Design review of an antibody Fv against UPF0297 protein Cphy_2298

Target, Cphy_2298 from Lachnoclostridium phytofermentans: MQEINNTQYFRVQKQPEIVVKDVIDIVYLALTEKGYNPVNQIVGYIMSGDPTYITNHRNARSLIMKVERDEILEELMHYYIDNHLKRR

Starting Fv: VH: QITLKESGPTLVKPTQTLTLTCSFSGFSLDDDGVAVGWIRQPPGKALEWLALIQDDGKGYHTTSLKTRLTISKDTSKNQVVLTMTNMDPVDTATYYCARVELSKNSPDKTIKIWGQGTTVTVSS VL: ELVLTQPPSVSAAPGQKVTISCSGSSSNSGRIAASWYQQLPGTAPKLLIYDSNKRPSGIPDRFSGSKSGTSATLGITGLQTGDEADYYCGTYDVLKKAVVFGGGTELTVL

In silico complex, binder last:
Amino acid sequence: MQEINNTQYFRVQKQPEIVVKDVIDIVYLALTEKGYNPVNQIVGYIMSGDPTYITNHRNARSLIMKVERDEILEELMHYYIDNHLKRR
Amino acid sequence: QITLKESGPTLVKPTQTLTLTCSFSGFSLDDDGVAVGWIRQPPGKALEWLALIQDDGKGYHTTSLKTRLTISKDTSKNQVVLTMTNMDPVDTATYYCARVELSKNSPDKTIKIWGQGTTVTVSS
Amino acid sequence: ELVLTQPPSVSAAPGQKVTISCSGSSSNSGRIAASWYQQLPGTAPKLLIYDSNKRPSGIPDRFSGSKSGTSATLGITGLQTGDEADYYCGTYDVLKKAVVFGGGTELTVL
């Protein structure tokens, strides 16, 4: 008779998972809902470091400040290269 | 209706510190995409930008006057305070506070509504 | 180091059209929208044009704005004597975090 171990492990660690893509998605939605052009606001933030370009709506400003601006640029460049340059 | 009004001394002596208050109504400086700016205009001369305080509480000052300017807000009173140290007769001007808004369609910030201005004379 | 240059003065007769130019010194000014302010004698400035070509509520359509490259233009048609004022262009310098004004243009209606 085989003995089956009931593996019960409780994951007590919460990993605050800040995925840059998901941050950009939420920020885009929040800016659009507030009537901003999201490209212009995100570019303003990246260029200046001024987080007031990003609305407080949906906590988007707080969320974008949890990632570095160079991480945002890196994500965007990876996406552009992977989807528009490598696909050719 | 949105209004802003400047208050403070109209006469200051050289070397003194000028303190101006912008009292505004119809909005909160915690409102999204809103800021209060200060502009001055010497008699018969062009407009000169001085300082900005934004809804995140951060202030920015024109580079040429950075060491002389301080800007702060009291959101509970709907007030912004500008302090300028070491006043000189060349600082004689009309001082305006204004509501500044983040553009919806560009990275621009636009002066949407101006106060009436207060004239400050610096003389002995 | 953005500088906005305006002619010091322009003039035209009532009923005519005038344009006021605003030239930016930096290629970055071509990416930032222009604003225009009217200052009537003895009064505070008021916004005439924002986002290069938009009018706030209450500004008549005889005031218009446009932008091409690093230059912006304010157009005024059907000139009235009440249009005599100083006109300033402005834009926000994103890197310096400051508004930059042109030197102003005095409009005389003769």

The site spans the target's helices and loops from Lys34 to Arg61. At the start, CDR-H1 and CDR-H2 face Asp50, Thr52, Thr55, Asn56 and Arg61, CDR-H3 lies along Tyr36, Asn40 and Tyr53, and CDR-L3 meets Ser48. Binder residues are labelled heavy or light, and residues without a chain label belong to the target. Numbering runs sequentially along each chain. All structures and binding outcomes here are computed, and none is measured. Each variant is compared with its parent, the best design so far, and its substitutions are carried forward only where stated.

1. Heavy D32S replaces a CDR-H1 aspartate that hydrogen-bonds to Thr55 and the Asn56 backbone and forms a salt bridge with Arg61. The substitution is predicted to disfavor complex formation. Serine still reaches Asn56 and hydrogen-bonds to Arg61, but leaves Thr55, while heavy Gln54 loses its bond to Thr52. The shorter side chain probably cannot replace the carboxylate's hold on Thr55.

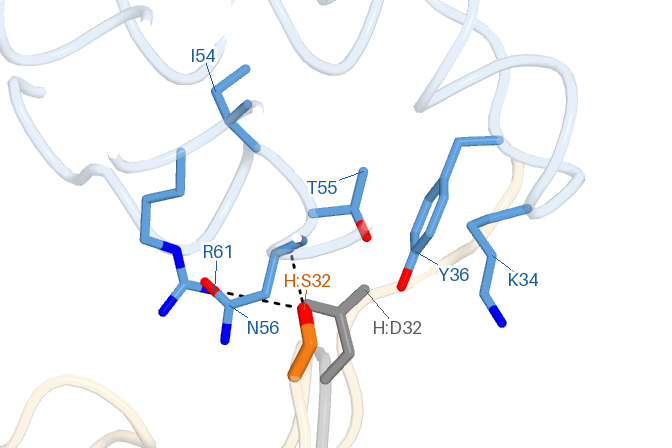
Heavy D32S near Thr55, Asn56 and Arg61, with the old side chain gray, the new one orange and target residues blue. The close-ups each come from a single predicted structure, whose polar contacts are dashed; the text goes by what most predictions agree on, which may be fewer bonds.

2. Light S52N changes a CDR-L2 residue with no lasting target contact, and light L95P changes a CDR-L3 leucine that grazes Met47. Following these substitutions, the Fv is expected to bind more weakly. Proline packs against Met47, but hydrogen bonds from heavy Asp32 to Asn56 and heavy Lys109 to Thr52 disappear. These distant losses may explain the decline, which cannot be assigned to either substitution.

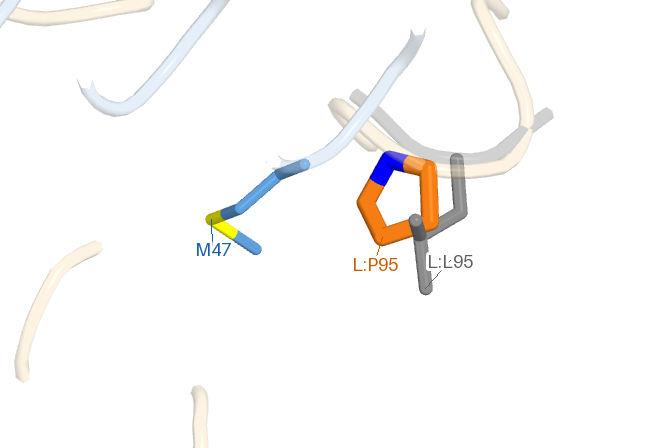
Light L95P beside Met47.

3. Heavy N105Q lengthens a CDR-H3 residue whose backbone hydrogen-bonds to Asn40. With it, the modelled Fv holds the target about as firmly as the parent does. Glutamine keeps the same bond, presumably because a main-chain contact depends little on the side chain.

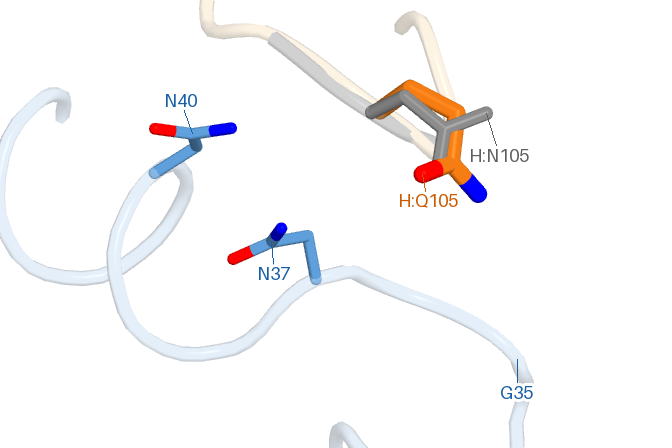
Heavy N105Q with Gly35, Asn37 and Asn40.

4. Heavy D55Y replaces a CDR-H2 aspartate that rests on Thr52 and pairs with Arg61. Heavy P107G removes a CDR-H3 proline that lies against Asn40 and Tyr53, its backbone bonding to the latter. Relative to the parent, predicted binding deteriorates. Tyrosine packs against Thr52 and Arg61 without a salt bridge, and glycine makes only glancing contact. Losing the charge pair is a plausible cause, though the two changes are not separated.

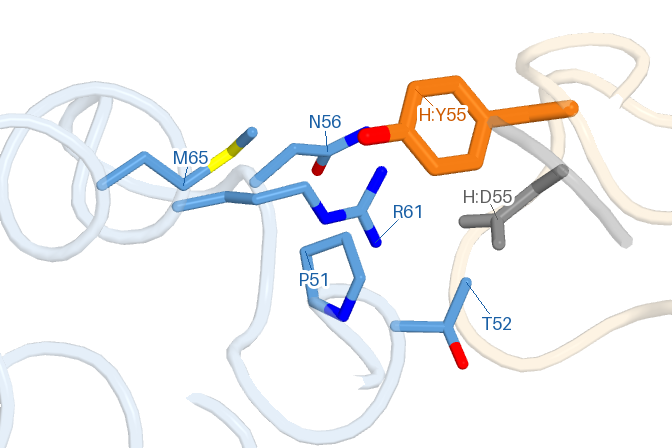
Heavy D55Y with Pro51, Thr52 and Arg61.

5. Heavy D32I and D55W replace both aspartates that pair with Arg61, while heavy S106H changes a CDR-H3 serine that skims Asn40 and Gln41. Once these are in place, the Fv is predicted to bind far more loosely. No reliable bound arrangement emerges, so the new contacts are unknown. Bulky hydrophobic groups may suit this polar patch poorly, but no single substitution can be blamed.

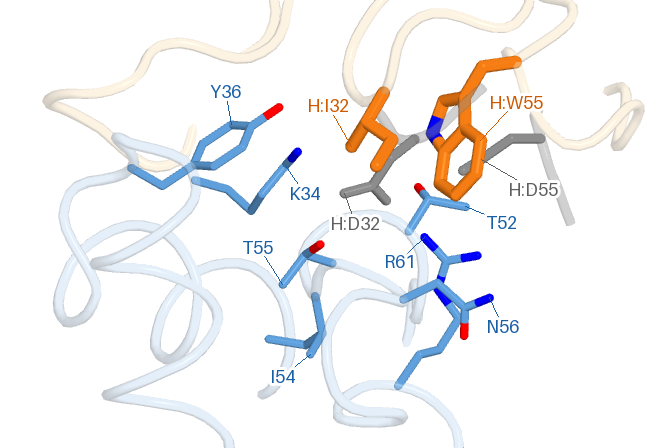
Heavy D32I and D55W with Thr52, Thr55, Asn56 and Arg61.

6. Heavy N105Q, at the backbone contact with Asn40, comes with light Y92N, which replaces a CDR-L3 tyrosine brushing Asp50 and Tyr53. The pair likely disfavors complex formation, according to the prediction. Light Asn92 hydrogen-bonds to Tyr53, but heavy Lys109 loses its Thr52 bond and Tyr53 packing, and heavy Asp32 its Asn56 bond. Since heavy N105Q alone is neutral, light Y92N is the likelier cause, perhaps because the ring supports neighboring side chains.

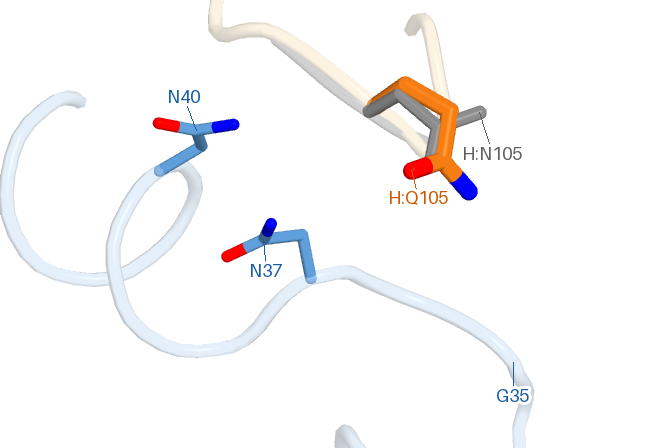
Heavy N105Q near Gly35, Asn37 and Asn40.

7. Heavy Q54Y replaces a CDR-H2 glutamine that hydrogen-bonds to Asp50 and Thr52, and light V94I enlarges a CDR-L3 valine resting on Ser48. Following both, computed binding is much weaker. Tyrosine touches Thr52 but makes neither bond, isoleucine lies against Gly44 and Met47, and heavy Asp56 leaves Thr52. An aromatic ring probably fits poorly where the amide sits, although the isoleucine may contribute.

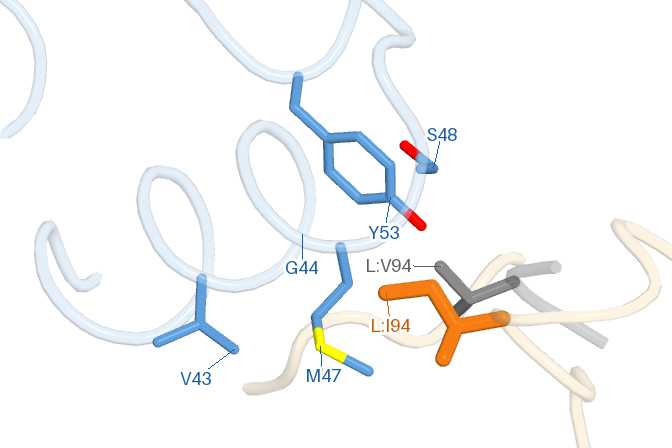
Light V94I with Gly44, Met47 and Ser48.

8. Heavy K104L replaces a CDR-H3 lysine that lies on Tyr36 and hydrogen-bonds to the backbones of Lys34 and Asn37. With leucine, the Fv is predicted to hold the target about as firmly. The pose shifts, placing leucine among Tyr36, Gln41, Tyr53, Ile54 and Thr55. Heavy Asp56 takes over an Arg61 salt bridge from heavy Asp32, and heavy Gln54 loses its bonds to Asp50 and Thr52. New packing seems to offset the polar losses.

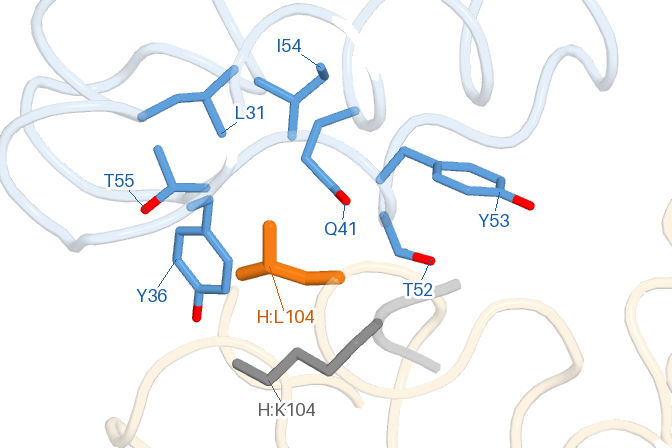
Heavy K104L among Tyr36, Gln41, Tyr53 and Thr55, with the old binder laid onto the new pose.

9. Heavy D32E lengthens the aspartate contacting Thr55, Asn56 and Arg61, and light L95P replaces the leucine at the edge of Met47. Relative to the parent, predicted binding improves slightly, and this variant becomes the parent. Glutamate keeps the Thr55 and Asn56 bonds and adds one to Tyr36, giving up the Arg61 salt bridge. Proline settles against Met47, and light Val94 gains Gly44. Either the longer reach or the added packing could be responsible.

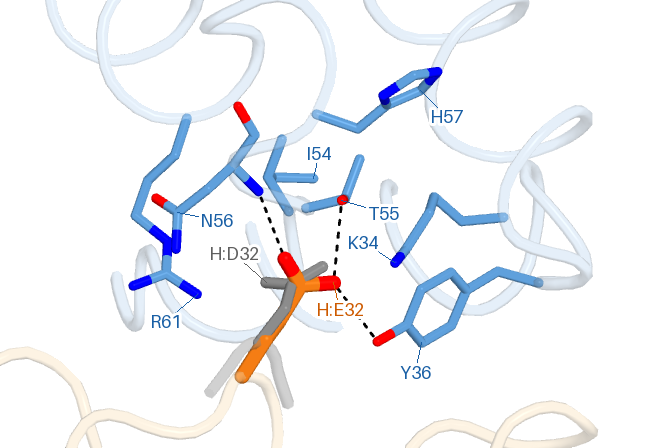
Heavy D32E with Tyr36, Thr55, Asn56 and Arg61.

10. Heavy P107Q replaces the proline against Asn40 and Tyr53. Once it is introduced, the Fv is expected to bind much as before. Glutamine keeps the backbone bond to Tyr53 and stretches along Asn40, Val43 and Gly44, apparently an even trade for the proline's packing against Tyr53.

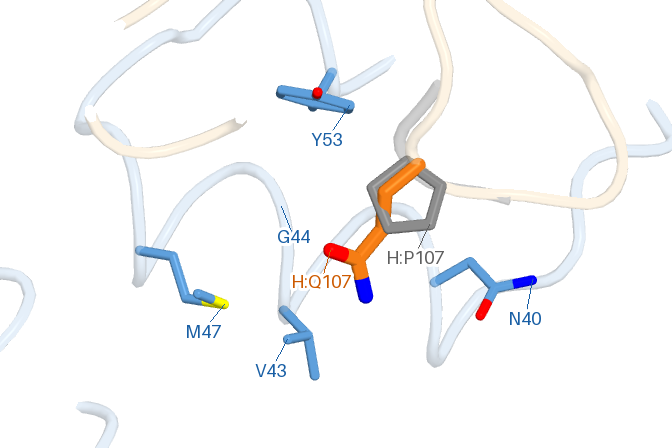
Heavy P107Q with Asn40, Val43, Gly44 and Tyr53.

11. Heavy E32D shortens the glutamate bonded to Tyr36, Thr55 and Asn56, heavy Q54A removes the amide bonded to Asp50 and Thr52, and heavy K104P replaces the lysine bonded to Lys34 and Asn37. Together they are predicted to strongly disfavor complex formation. The pose shifts, and although aspartate keeps its hydrogen-bond partners, alanine and proline lose theirs. Alanine has no polar side chain and proline no backbone NH, so both are plausible contributors.

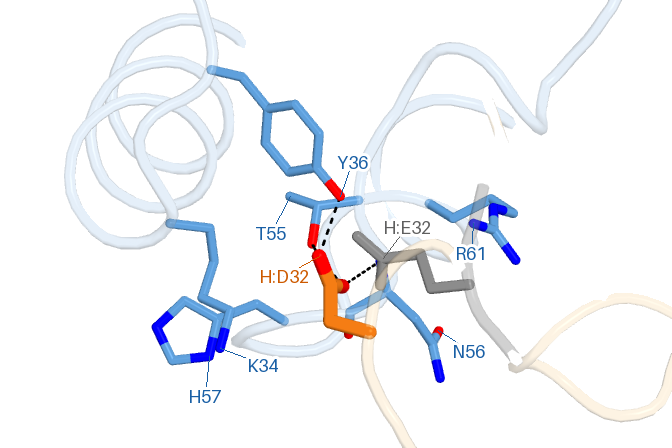
Heavy E32D with Lys34, Tyr36, Thr55 and Asn56.

12. Heavy K109F replaces a CDR-H3 lysine that forms a salt bridge with Asp50, hydrogen-bonds to Thr52 and lies against Tyr53. With phenylalanine, the modelled Fv holds the target less firmly. Of those contacts, only the Tyr53 packing survives. The likely cost is the loss of a positive partner for Asp50, which a neutral ring cannot supply.

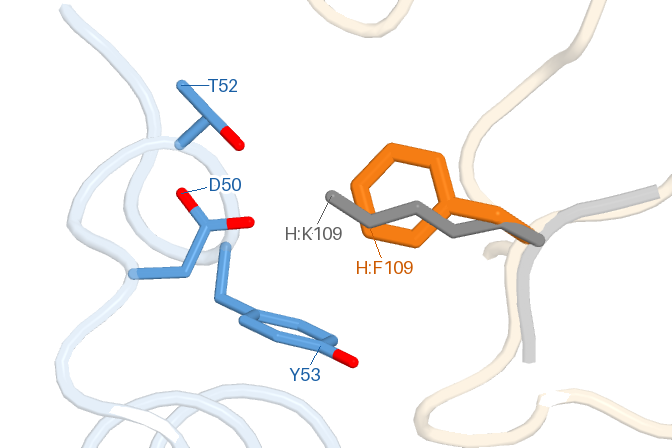
Heavy K109F with Asp50, Thr52 and Tyr53.

13. Heavy L102I changes the branching of a CDR-H3 leucine resting on Tyr53. Relative to the parent, predicted binding is essentially unchanged. Isoleucine covers Tyr53 too, suggesting that either aliphatic shape serves. Heavy Pro107 loses its Tyr53 packing and heavy Lys109 its Thr52 bond, at little apparent cost.

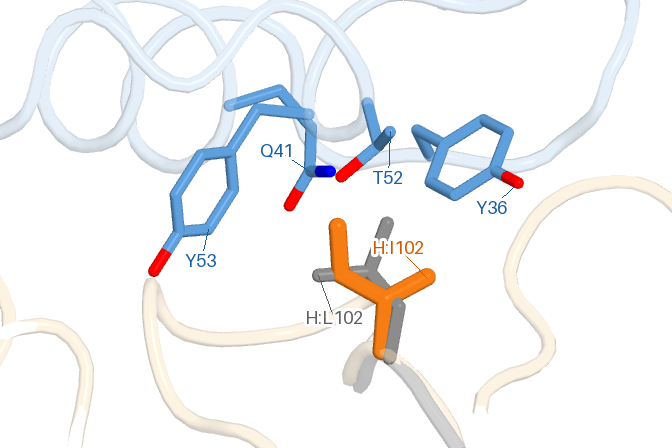
Heavy L102I with Tyr36, Gln41 and Tyr53.

14. Heavy N105D alters the residue whose backbone bonds to Asn40, heavy P107M replaces the proline on Asn40 and Tyr53, and light K97R replaces a CDR-L3 lysine that touches Ser48 and bonds to its backbone. Once all three are made, the Fv is predicted to bind more tightly, and this variant becomes the parent. Aspartate and arginine preserve the earlier contacts, while methionine spreads over Asn40, Val43 and Gly44 and retains the backbone bond to Tyr53. Its nonpolar packing may help, but glutamine covers the same residues without benefit, and none of the three is isolated.

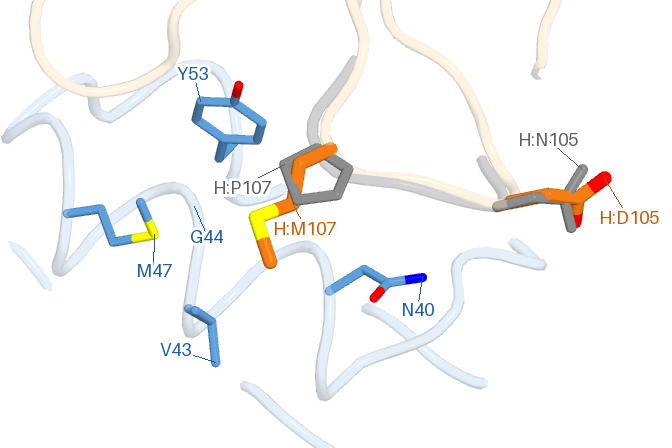
Heavy P107M and N105D with Asn40, Val43, Gly44 and Tyr53.

15. Heavy Q54N shortens the amide side chain that hydrogen-bonds to Asp50 and Thr52. The substitution is predicted to slightly favor complex formation, and it passes into the parent. Asparagine keeps the Asp50 bond and still rests on Thr52, though without bonding to it. The contacts do not explain the gain, but they suggest that this Thr52 bond is dispensable.

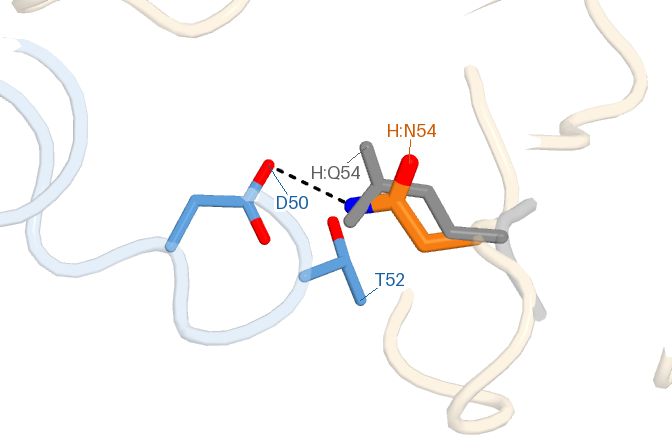
Heavy Q54N beside Asp50 and Thr52.

16. Heavy Y60S removes a CDR-H2 ring on the fringe of Gly49, Asp50 and Pro51, and heavy S106T enlarges the serine skimming Asn40 and Gln41. Following these changes, the Fv is expected to bind about as strongly as before. Serine makes no lasting contact and threonine stays peripheral. Heavy Asn54 loses its Asp50 bond, perhaps balanced by new bonds from the heavy Ser103 backbone to Gln41 and from light Arg31 to Asn40.

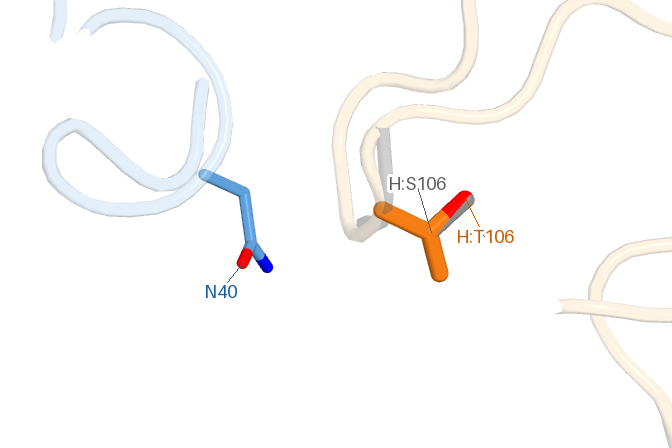
Heavy S106T beside Asn40.

17. Heavy M107G strips away the side chain lying on Asn40, Val43 and Gly44. It comes with the peripheral heavy S106T and with light A33V, at a CDR-L1 position lacking regular target contact. With these, the modelled Fv holds the target about as firmly. Glycine gives up the packing and the Tyr53 bond, while threonine and valine add no contact. New packing of heavy Tyr60 against Asp50 and heavy Lys104 against Gly35 may compensate.

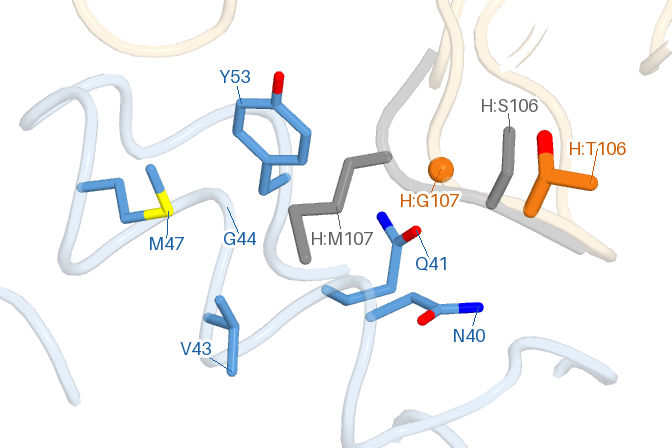
Heavy M107G and S106T with Asn40, Val43, Gly44 and Tyr53.

18. Heavy M107R puts a charged side chain in place of the methionine on Asn40, Val43 and Gly44. Relative to the parent, computed binding stays about level. Arginine lies along Asn40 and Val43, hydrogen-bonds to Asn40 and keeps the backbone bond to Tyr53. This position appears to tolerate very different chemistries.

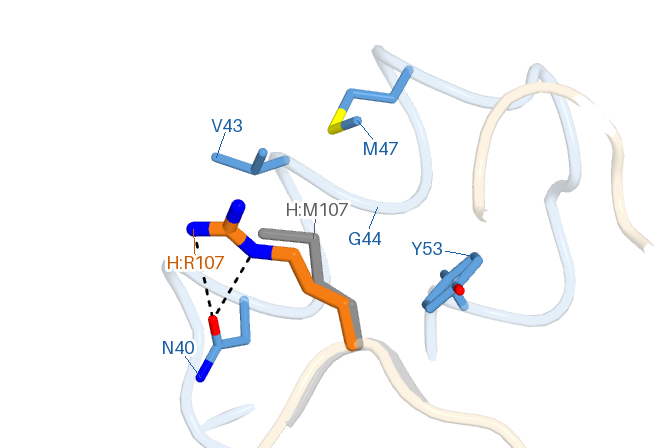
Heavy M107R with Asn40, Val43 and Tyr53.

19. Heavy D56N neutralizes a CDR-H2 aspartate that rests on Thr52 close to the like-charged Asp50. Heavy S106T and M107G accompany it, again changing the serine near Asn40 and the methionine along Val43 and Gly44. Once these are in place, the Fv is predicted to bind much as before. Asparagine keeps the Thr52 contact without the charge conflict, while threonine and glycine only brush the target. The similar result in variant 17 suggests that the repulsion costs little.

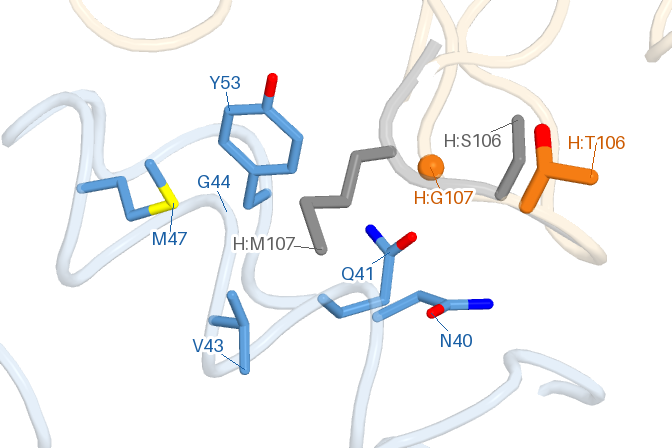
Heavy M107G and S106T near Asn40, Gln41 and Tyr53.

The best design is variant 15, which carries heavy D32E, Q54N, N105D and P107M with light L95P and K97R. Its predicted binding is far better than that of the starting Fv, and its interface is modelled with confidence.

Final Fv: VH: QITLKESGPTLVKPTQTLTLTCSFSGFSLDDEGVAVGWIRQPPGKALEWLALINDDGKGYHTTSLKTRLTISKDTSKNQVVLTMTNMDPVDTATYYCARVELSKDSMDKTIKIWGQGTTVTVSS VL: ELVLTQPPSVSAAPGQKVTISCSGSSSNSGRIAASWYQQLPGTAPKLLIYDSNKRPSGIPDRFSGSKSGTSATLGITGLQTGDEADYYCGTYDVPKRAVVFGGGTELTVL

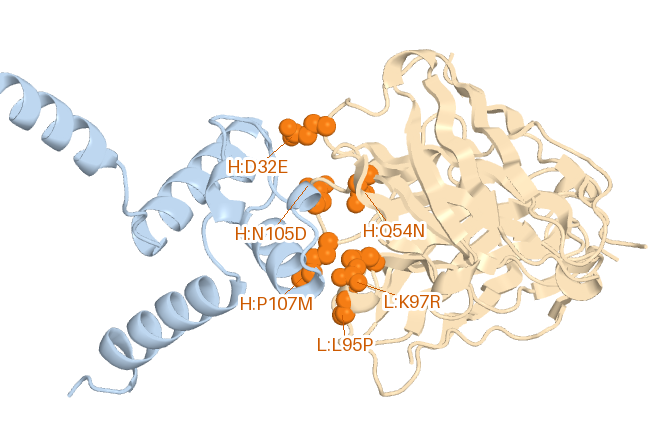
The whole final complex, with the target pale blue, the binder pale orange and side chains that differ from the start as orange spheres.

The predictions favor a binder that meets this target's polar surface with matching charges and hydrogen bonds. The clearest evidence supports a carboxylate at heavy 32 reaching Thr55 and Asn56, a compact amide at heavy 54 beside Asp50 and Thr52, and a lysine at heavy 109 paired with Asp50. An aspartate at heavy 55 facing Arg61 and a tyrosine at light 92 also look worth keeping, although that evidence comes from combined substitutions.

Around these, the predictions accept leucine or isoleucine at heavy 102 against Tyr53, and lysine at heavy 104 against Tyr36, or leucine there with a shifted pose. Light Val94, Pro95 and Arg97 cover Gly44, Met47 and Ser48 in the best design, but their separate contributions are unresolved. Heavy 105 contacts the target through its backbone and accepts similar polar residues, while heavy 107 tolerates anything tried from glycine to arginine in the later parent.

The changes to avoid, on these predictions, are serine at heavy 32 and an aromatic ring in place of heavy Lys109. Combinations that put bulky hydrophobic or aromatic residues at heavy 32, 54 or 55, or that pair alanine at heavy 54 with proline at heavy 104, also fare poorly.